Biochemist: The starting design is an antibody Fv against an Asp23/Gls24 family envelope stress response protein from Micromonospora.

Target: MTGTLQRRGTSAQDRPVAPARPWTEEWLARLAADAARLTPAVSGPTAAVRVAGQAARIDLDLAVNYGTHLPTLAAAVRRRVTARIEAHTGLTVESVTVTVVDMLLPADPPTAGGDRPRGGGIPAAGG

Starting design: VH: QVQLVQSGAEVKKPGASVKVSCKGSGYTFFKRILHWVRQAPGQRLEWIGEIVAALGETKYNQKFKGRVTLTVDISASTAYMELSSLRSEDTAVYYCARLIYLSPNGEDIWGQGTLVTVSS VL: DVVMTQSPLSLPVTPGEPASISCRSSQSLDDIDGLTVLNWYLQKPGQSPQLLIYGVSNRYSGVPDRFSGSGSGTDFTLKISRVEAEDVGVYYCMQISLGSSTFGQGTKVEIK

Computed backbone of the complex, before any changes:
Amino acid sequence: MTGTLQRRGTSAQDRPVAPARPWTEEWLARLAADAARLTPAVSGPTAAVRVAGQAARIDLDLAVNYGTHLPTLAAAVRRRVTARIEAHTGLTVESVTVTVVDMLLPADPPTAGGDRPRGGGIPAAGG
Amino acid sequence: QVQLVQSGAEVKKPGASVKVSCKGSGYTFFKRILHWVRQAPGQRLEWIGEIVAALGETKYNQKFKGRVTLTVDISASTAYMELSSLRSEDTAVYYCARLIYLSPNGEDIWGQGTLVTVSS
Amino acid sequence: DVVMTQSPLSLPVTPGEPASISCRSSQSLDDIDGLTVLNWYLQKPGQSPQLLIYGVSNRYSGVPDRFSGSGSGTDFTLKISRVEAEDVGVYYCMQISLGSSTFGQGTKVEIK
Repeated sequence: MTGTLQRRGTSAQDRPVAPARPWTEEWLARLAADAARLTPAVSGPTAAVRVAGQAARIDLDLAVNYGTHLPTLAAAVRRRVTARIEAHTGLTVESVTVTVVDMLLPADPPTAGGDRPRGGGIPAAGG
Repeated sequence: QVQLVQSGAEVKKPGASVKVSCKGSGYTFFKRILHWVRQAPGQRLEWIGEIVAALGETKYNQKFKGRVTLTVDISASTAYMELSSLRSEDTAVYYCARLIYLSPNGEDIWGQGTLVTVSS
Repeated sequence: DVVMTQSPLSLPVTPGEPASISCRSSQSLDDIDGLTVLNWYLQKPGQSPQLLIYGVSNRYSGVPDRFSGSGSGTDFTLKISRVEAEDVGVYYCMQISLGSSTFGQGTKVEIK
């Protein structure tokens, strides 16, 4: 008895009226933020997700490392967040709006004379 | 409708590698996560890992880290699991699957299983 | 590292009688990542696993209403209100999370 004989019984028309969702917009926001964090150079992502029908719109705030090429980063984040939300939920992502809310400097090296309270000051310039 | 059809049984010697294929039908194959699960004779189901088909991004059960590689050929609608440095303990039926998780309209789809036998 | 523990591991049943299978997690599923769910599967002899219950208590399409799931936190239960001969096989609980996923050891249900 193989699983191939069972495919006809799984069509959308054979399913009962949709059960209670296993997710909320808050769950989706957590998923979107976690997806964004997988992108190198991204820190502290937070998300808001709105769902209408089978479509989702995502607003994402995040911090990035200083020197990051923002258009490339934003495209990568949008691609990953879209793909992961769609893969986990079956929703269609209509938009991912990425806002960079902070740029982070490298940690202050132990021997540098930088300003420690400002999150790891600028490396000393020779001259 | 989505089906997952796996490659046929394999017999391997210890130390070899095996690559099991899982071909999906349906245009949404690339928008889903594929899981791999195995079951040694008389043993429990054991999760191997997952791949986000659209991104090629993977997560693995730590037990298999370093020996397992999951990939997808999007143009062929086919996922692959490669397991290297085979041991007799790797004798099992290997399944690919789409699992219901956060999808409100998801379908539970399992491949038919691929028996991999590792013997001297 | 979430361990799922089922009890009993073997469950001989008389047809027509109820059956109950317990699944316990090593930590609350609510505390893992906020996105962890609990599913129940049946593997009939010689077959691929098939879903019975998803998200703790939701019956999958085509699953008879004699199957029900319940629980929260660390303790989950699958009940069969009236066992039938076709219900024999191994039942697994599974937690599914973003980091990793884990099956219980399985509970073999057989007619005595």

How does it sit?

Structural biologist: Nothing here has been made or tested; structures and outcomes alike are computed. Numbering runs sequentially along each chain, not by an antibody scheme.

Heavy-chain Leu55 in CDR-H2 lies against the target's helical Arg79, Arg80, Ala83 and Arg84, while heavy-chain Glu57 forms salt bridges with Arg80 and Arg84. CDR-H3 meets target Trp23, Trp27, His88 and Thr89, and the light chain covers target Trp27, Arg30, Leu31 and Asp34.

Biochemist: Is heavy-chain F30Y deleterious to binding?

Structural biologist: No, it is predicted to be neutral. Neither ring makes lasting contact from this CDR-H1 position, so the added hydroxyl has no evident partner. Phe30 stays.

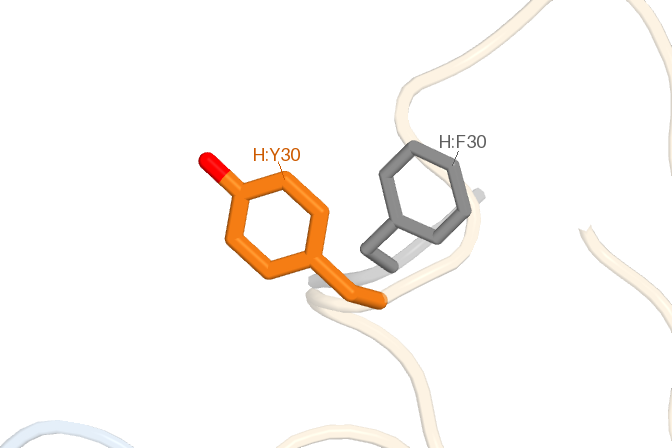
Heavy-chain F30Y, with the old side chain gray and the new one orange; target residues, blue elsewhere, are too distant to draw. Each close-up shows one of several predicted models, with close polar atoms joined by dashes; a bond that most other predictions lack is treated as absent in the text.

Biochemist: Would heavy-chain L55W with P104T make the binder better?

Structural biologist: Probably not; it looks far worse. The edits replace Leu55 against the target helix and CDR-H3 Pro104 against target Trp23, and the variant cannot be placed reliably. Tryptophan may be too bulky, or losing proline may loosen the loop.

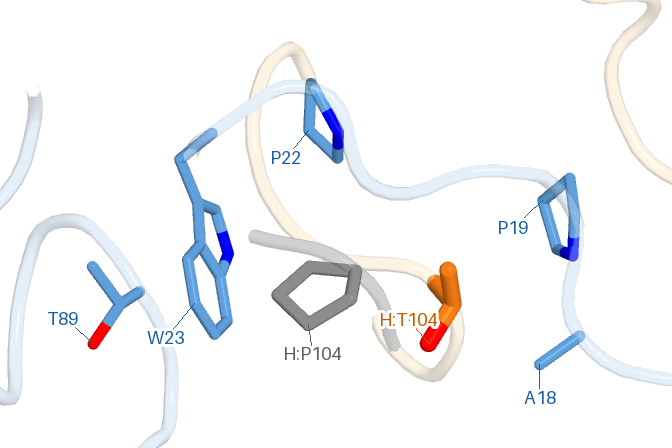
Heavy-chain P104T laid onto the earlier pose, with target Ala18, Pro19, Pro22, Trp23 and Thr89.

Biochemist: Is the variant with heavy-chain Y101L and E107N plus light-chain N58I worth pursuing?

Structural biologist: Not for binding; the prediction is essentially unchanged. The pose shifts, and heavy-chain Leu101 loses the tyrosine's contact with target His88, while position 107 remains unengaged. Light-chain residue 58 grazes target Ala20, Arg21 and Pro22 instead of Pro19. The tyrosine seems dispensable in this combination.

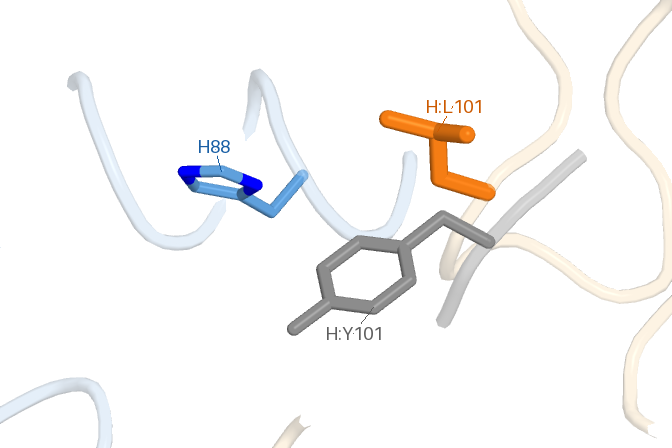
Heavy-chain Y101L with target His88.

Biochemist: Does heavy-chain K31W harm binding?

Structural biologist: Yes, the predicted loss is large. Lys31 in CDR-H1 only brushes target Glu86 and Ala87, yet tryptophan leaves the pose uncertain. Perhaps the indole cannot fit, or a positive charge near Glu86 helps.

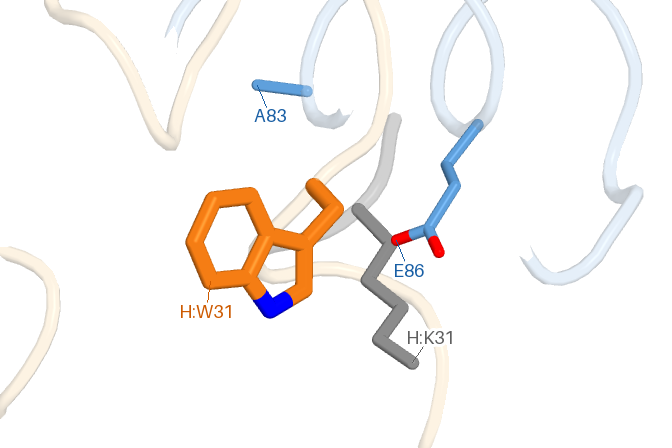
Heavy-chain K31W laid onto the earlier pose, with target Ala83 and Glu86.

Biochemist: Would heavy-chain L55Q improve the binder?

Structural biologist: Probably not; it looks far worse, with no dependable pose. This edit isolates Leu55. Leucine plausibly covers target Ala83 and the hydrocarbon stems of the surrounding arginines, a job that suits polar glutamine poorly despite its similar size.

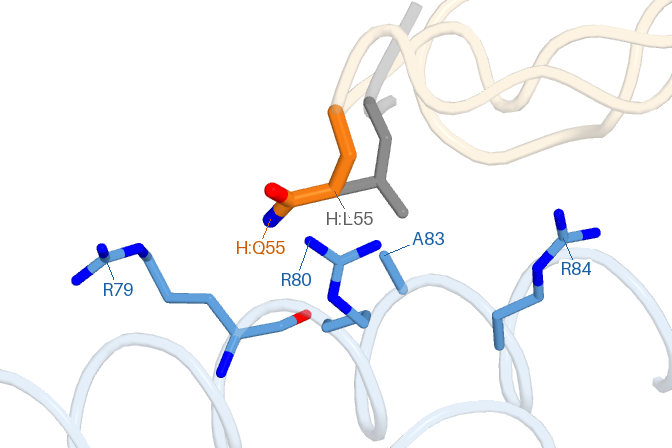
Heavy-chain L55Q with target Arg79, Arg80, Ala83 and Arg84.

Biochemist: Is the heavy-chain A54V, L55V and N105V variant worth pursuing?

Structural biologist: No, it is predicted to bind far worse. Ala54 and Asn105 only skim target Ala83 and Gln54, respectively, and the variant has no trustworthy placement. Valine may be too short to replace Leu55, though the other edits could contribute.

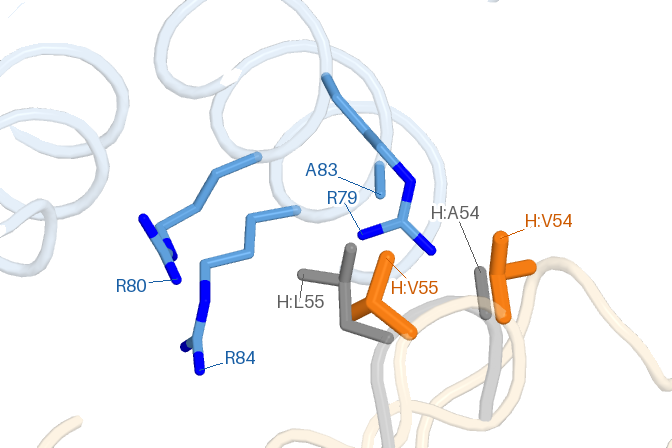
Heavy-chain L55V and A54V laid onto the earlier pose, with target Arg79, Arg80, Ala83 and Arg84.

Biochemist: Is heavy-chain L55F with light-chain Y54T deleterious?

Structural biologist: Yes, severely so in the prediction. Light-chain framework Tyr54 only grazes target Pro19 beforehand, and afterward the pose is unresolved. The edits aren't separated, but every Leu55 replacement so far fares badly, suggesting that shape matters alongside hydrophobicity. The starting design remains the best design so far.

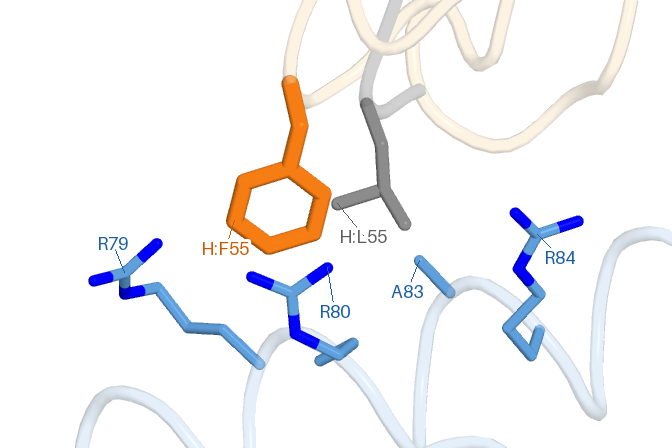
Heavy-chain L55F with target Arg79, Arg80, Ala83 and Arg84.

Biochemist: Would heavy-chain R32Y with light-chain T36S make the binder better?

Structural biologist: Probably, yes, and both carry forward. Heavy-chain residue 32 brushes target Ala87 before and after, and light-chain residue 36 stays unengaged, so their contacts don't explain the gain. The pose shifts, bringing light-chain Leu98 against target His88.

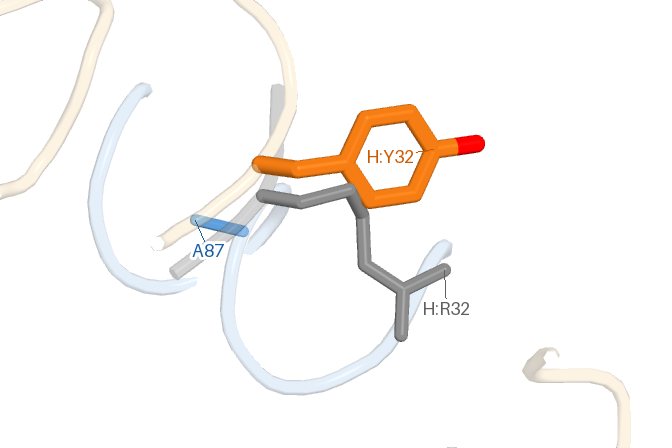
Heavy-chain R32Y with target Ala87.

Biochemist: Is adding heavy-chain V52F with light-chain D33R and G34R worth pursuing?

Structural biologist: Yes, it is expected to bind better and becomes the best design so far. Heavy-chain Val52 hardly reaches target Arg84, whereas phenylalanine rests on Ala83, Arg84 and Ala87, plausibly filling space over the small alanines. Light-chain Arg33 gains contact with target Arg30, which aspartate lacked; light-chain residue 34 has no stable partner either way.

As the pose shifts, light-chain Tyr54 settles on target Pro22. Heavy-chain Ile33 leaves target Ala87 and His88, and heavy-chain Leu102 trades its backbone hydrogen bond to target Trp23 for packing. No single edit can take the credit.

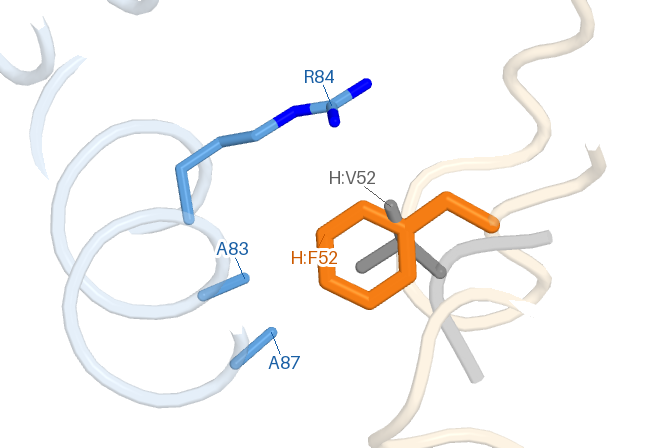
Heavy-chain V52F with target Ala83, Arg84 and Ala87.

Biochemist: Does heavy-chain K59R hurt binding?

Structural biologist: No, it is modelled as neutral. The charge is preserved, and neither side chain holds on to the target. Lys59 stays.

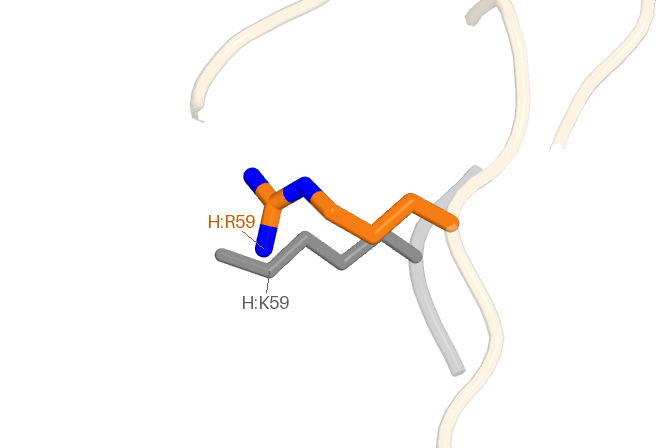
Heavy-chain K59R, with no target residue near enough to draw.

Biochemist: Would heavy-chain Y101S with light-chain I32V and R33E improve things?

Structural biologist: Probably not; it looks worse than the best design so far. Heavy-chain Ser101 keeps the contact with target His88 and adds hydrogen bonds, while heavy-chain Ile33 and Ser103 also gain contacts. But light-chain Ile32's packing against target Trp27 and Arg30 is lost, as is light-chain Arg33's against Arg30. Valine merely skims target Arg30, Asp34 and Arg37, and glutamate brushes the like-charged Asp34. The lost packing may outweigh the new bonds.

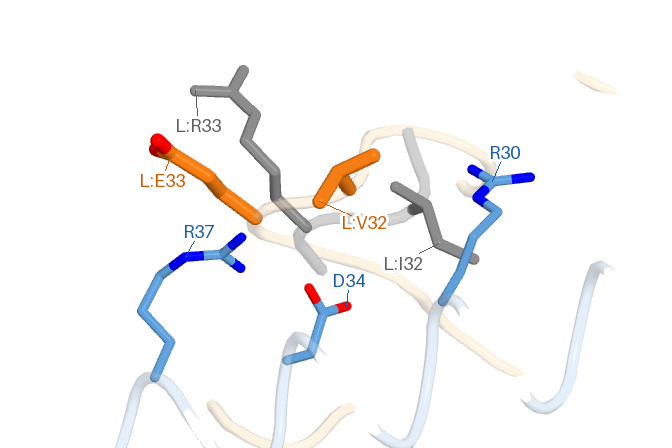
Light-chain I32V and R33E, with the old binder laid onto the new pose, beside target Arg30, Asp34 and Arg37.

Biochemist: Is the light-chain G99R variant worth pursuing?

Structural biologist: Yes, predicted binding improves, and the edit is kept. Glycine makes no lasting contact from CDR-L3, whereas arginine forms a salt bridge with target Asp34 and lies against Leu38, apparently outweighing the nearby positive charge of target Arg37. The pose also shifts, adding backbone hydrogen bonds from heavy-chain Ser103 to target His88, and from light-chain Asp30 and Ile32 to target Arg30 and Arg37, respectively.

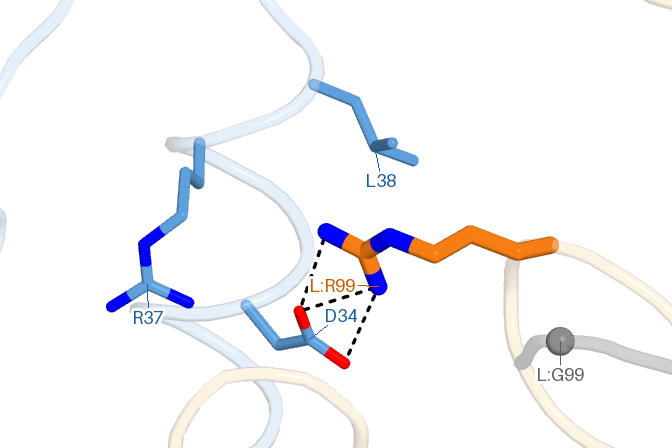
Light-chain G99R with target Asp34, Arg37 and Leu38.

Biochemist: Are heavy-chain A54V and Y101F with light-chain Y54L deleterious?

Structural biologist: Yes, computed binding is far worse. Heavy-chain Val54 retains the backbone hydrogen bond to target Arg79, and heavy-chain Phe101 touches target Trp27 as well as His88. Light-chain Leu54, however, loses the tyrosine's contact with target Pro22. The shifted pose restores heavy-chain Leu102's bond to target Trp23 and separates light-chain Arg99 from target Arg37, but breaks the light-chain Asp30 and Ile32 backbone bonds. Those losses and the missing ring against proline may be responsible, though no edit is isolated.

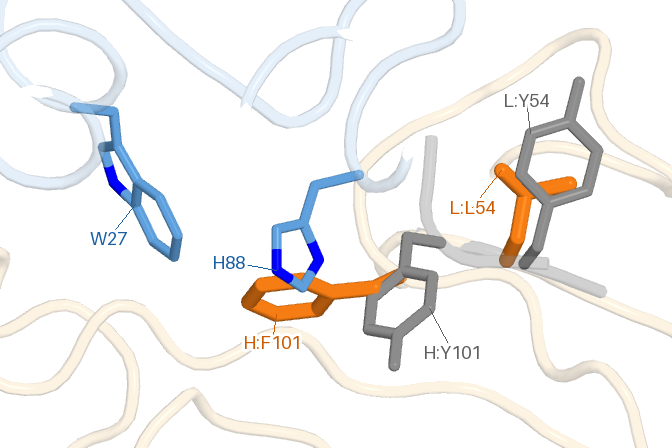
Heavy-chain Y101F and light-chain Y54L, with the old binder laid onto the new pose, beside target Trp27 and His88.

Biochemist: Would light-chain R59W make the binder better?

Structural biologist: Probably not; it looks unchanged. Neither residue engages the target consistently from this CDR-L2 position, so arginine stays.

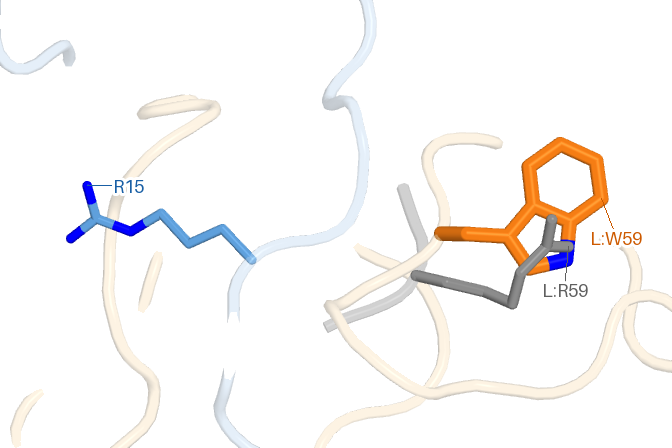
Light-chain R59W with target Arg15.

Biochemist: Which design is best overall?

Structural biologist: The one carrying heavy-chain R32Y and V52F with light-chain T36S, D33R, G34R and G99R. It is predicted to bind far better than the start, with a confidently modelled interface.

Final design: VH: QVQLVQSGAEVKKPGASVKVSCKGSGYTFFKYILHWVRQAPGQRLEWIGEIFAALGETKYNQKFKGRVTLTVDISASTAYMELSSLRSEDTAVYYCARLIYLSPNGEDIWGQGTLVTVSS VL: DVVMTQSPLSLPVTPGEPASISCRSSQSLDDIRRLSVLNWYLQKPGQSPQLLIYGVSNRYSGVPDRFSGSGSGTDFTLKISRVEAEDVGVYYCMQISLRSSTFGQGTKVEIK

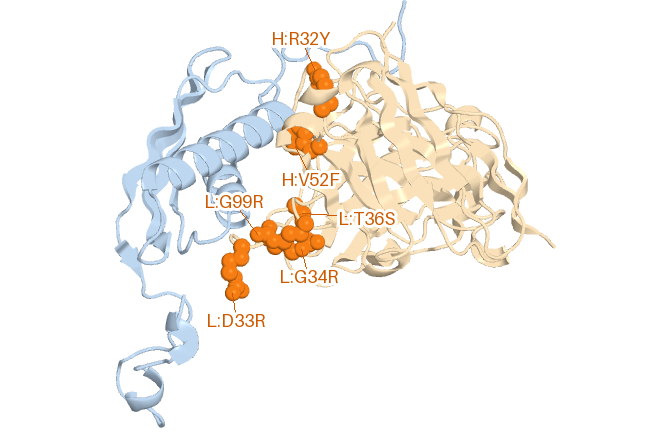
The final complex, with the target pale blue, the binder pale orange and side chains that differ from the start as orange spheres.

Biochemist: What does this target want from a binder?

Structural biologist: The predictions favor fitted hydrophobic packing bordered by complementary charges. On the heavy chain, that means Leu55 and Phe52 around target Ala83, acidic Glu50 and Glu57 at target Arg84, and Leu102 and Ser103 bonding through their backbones to target His88. On the light chain, it means Leu35 and Leu98 over target Leu31, probably an aromatic Tyr54 against target Pro22, and a long, positive Arg99 reaching target Asp34.

Single edits support heavy-chain Leu55 and light-chain Arg99 most directly. The predictions discourage replacing that leucine or putting tryptophan at heavy-chain position 31 and, less certainly, weakening the CDR-L1 contacts. Single swaps at positions without lasting target contact look neutral.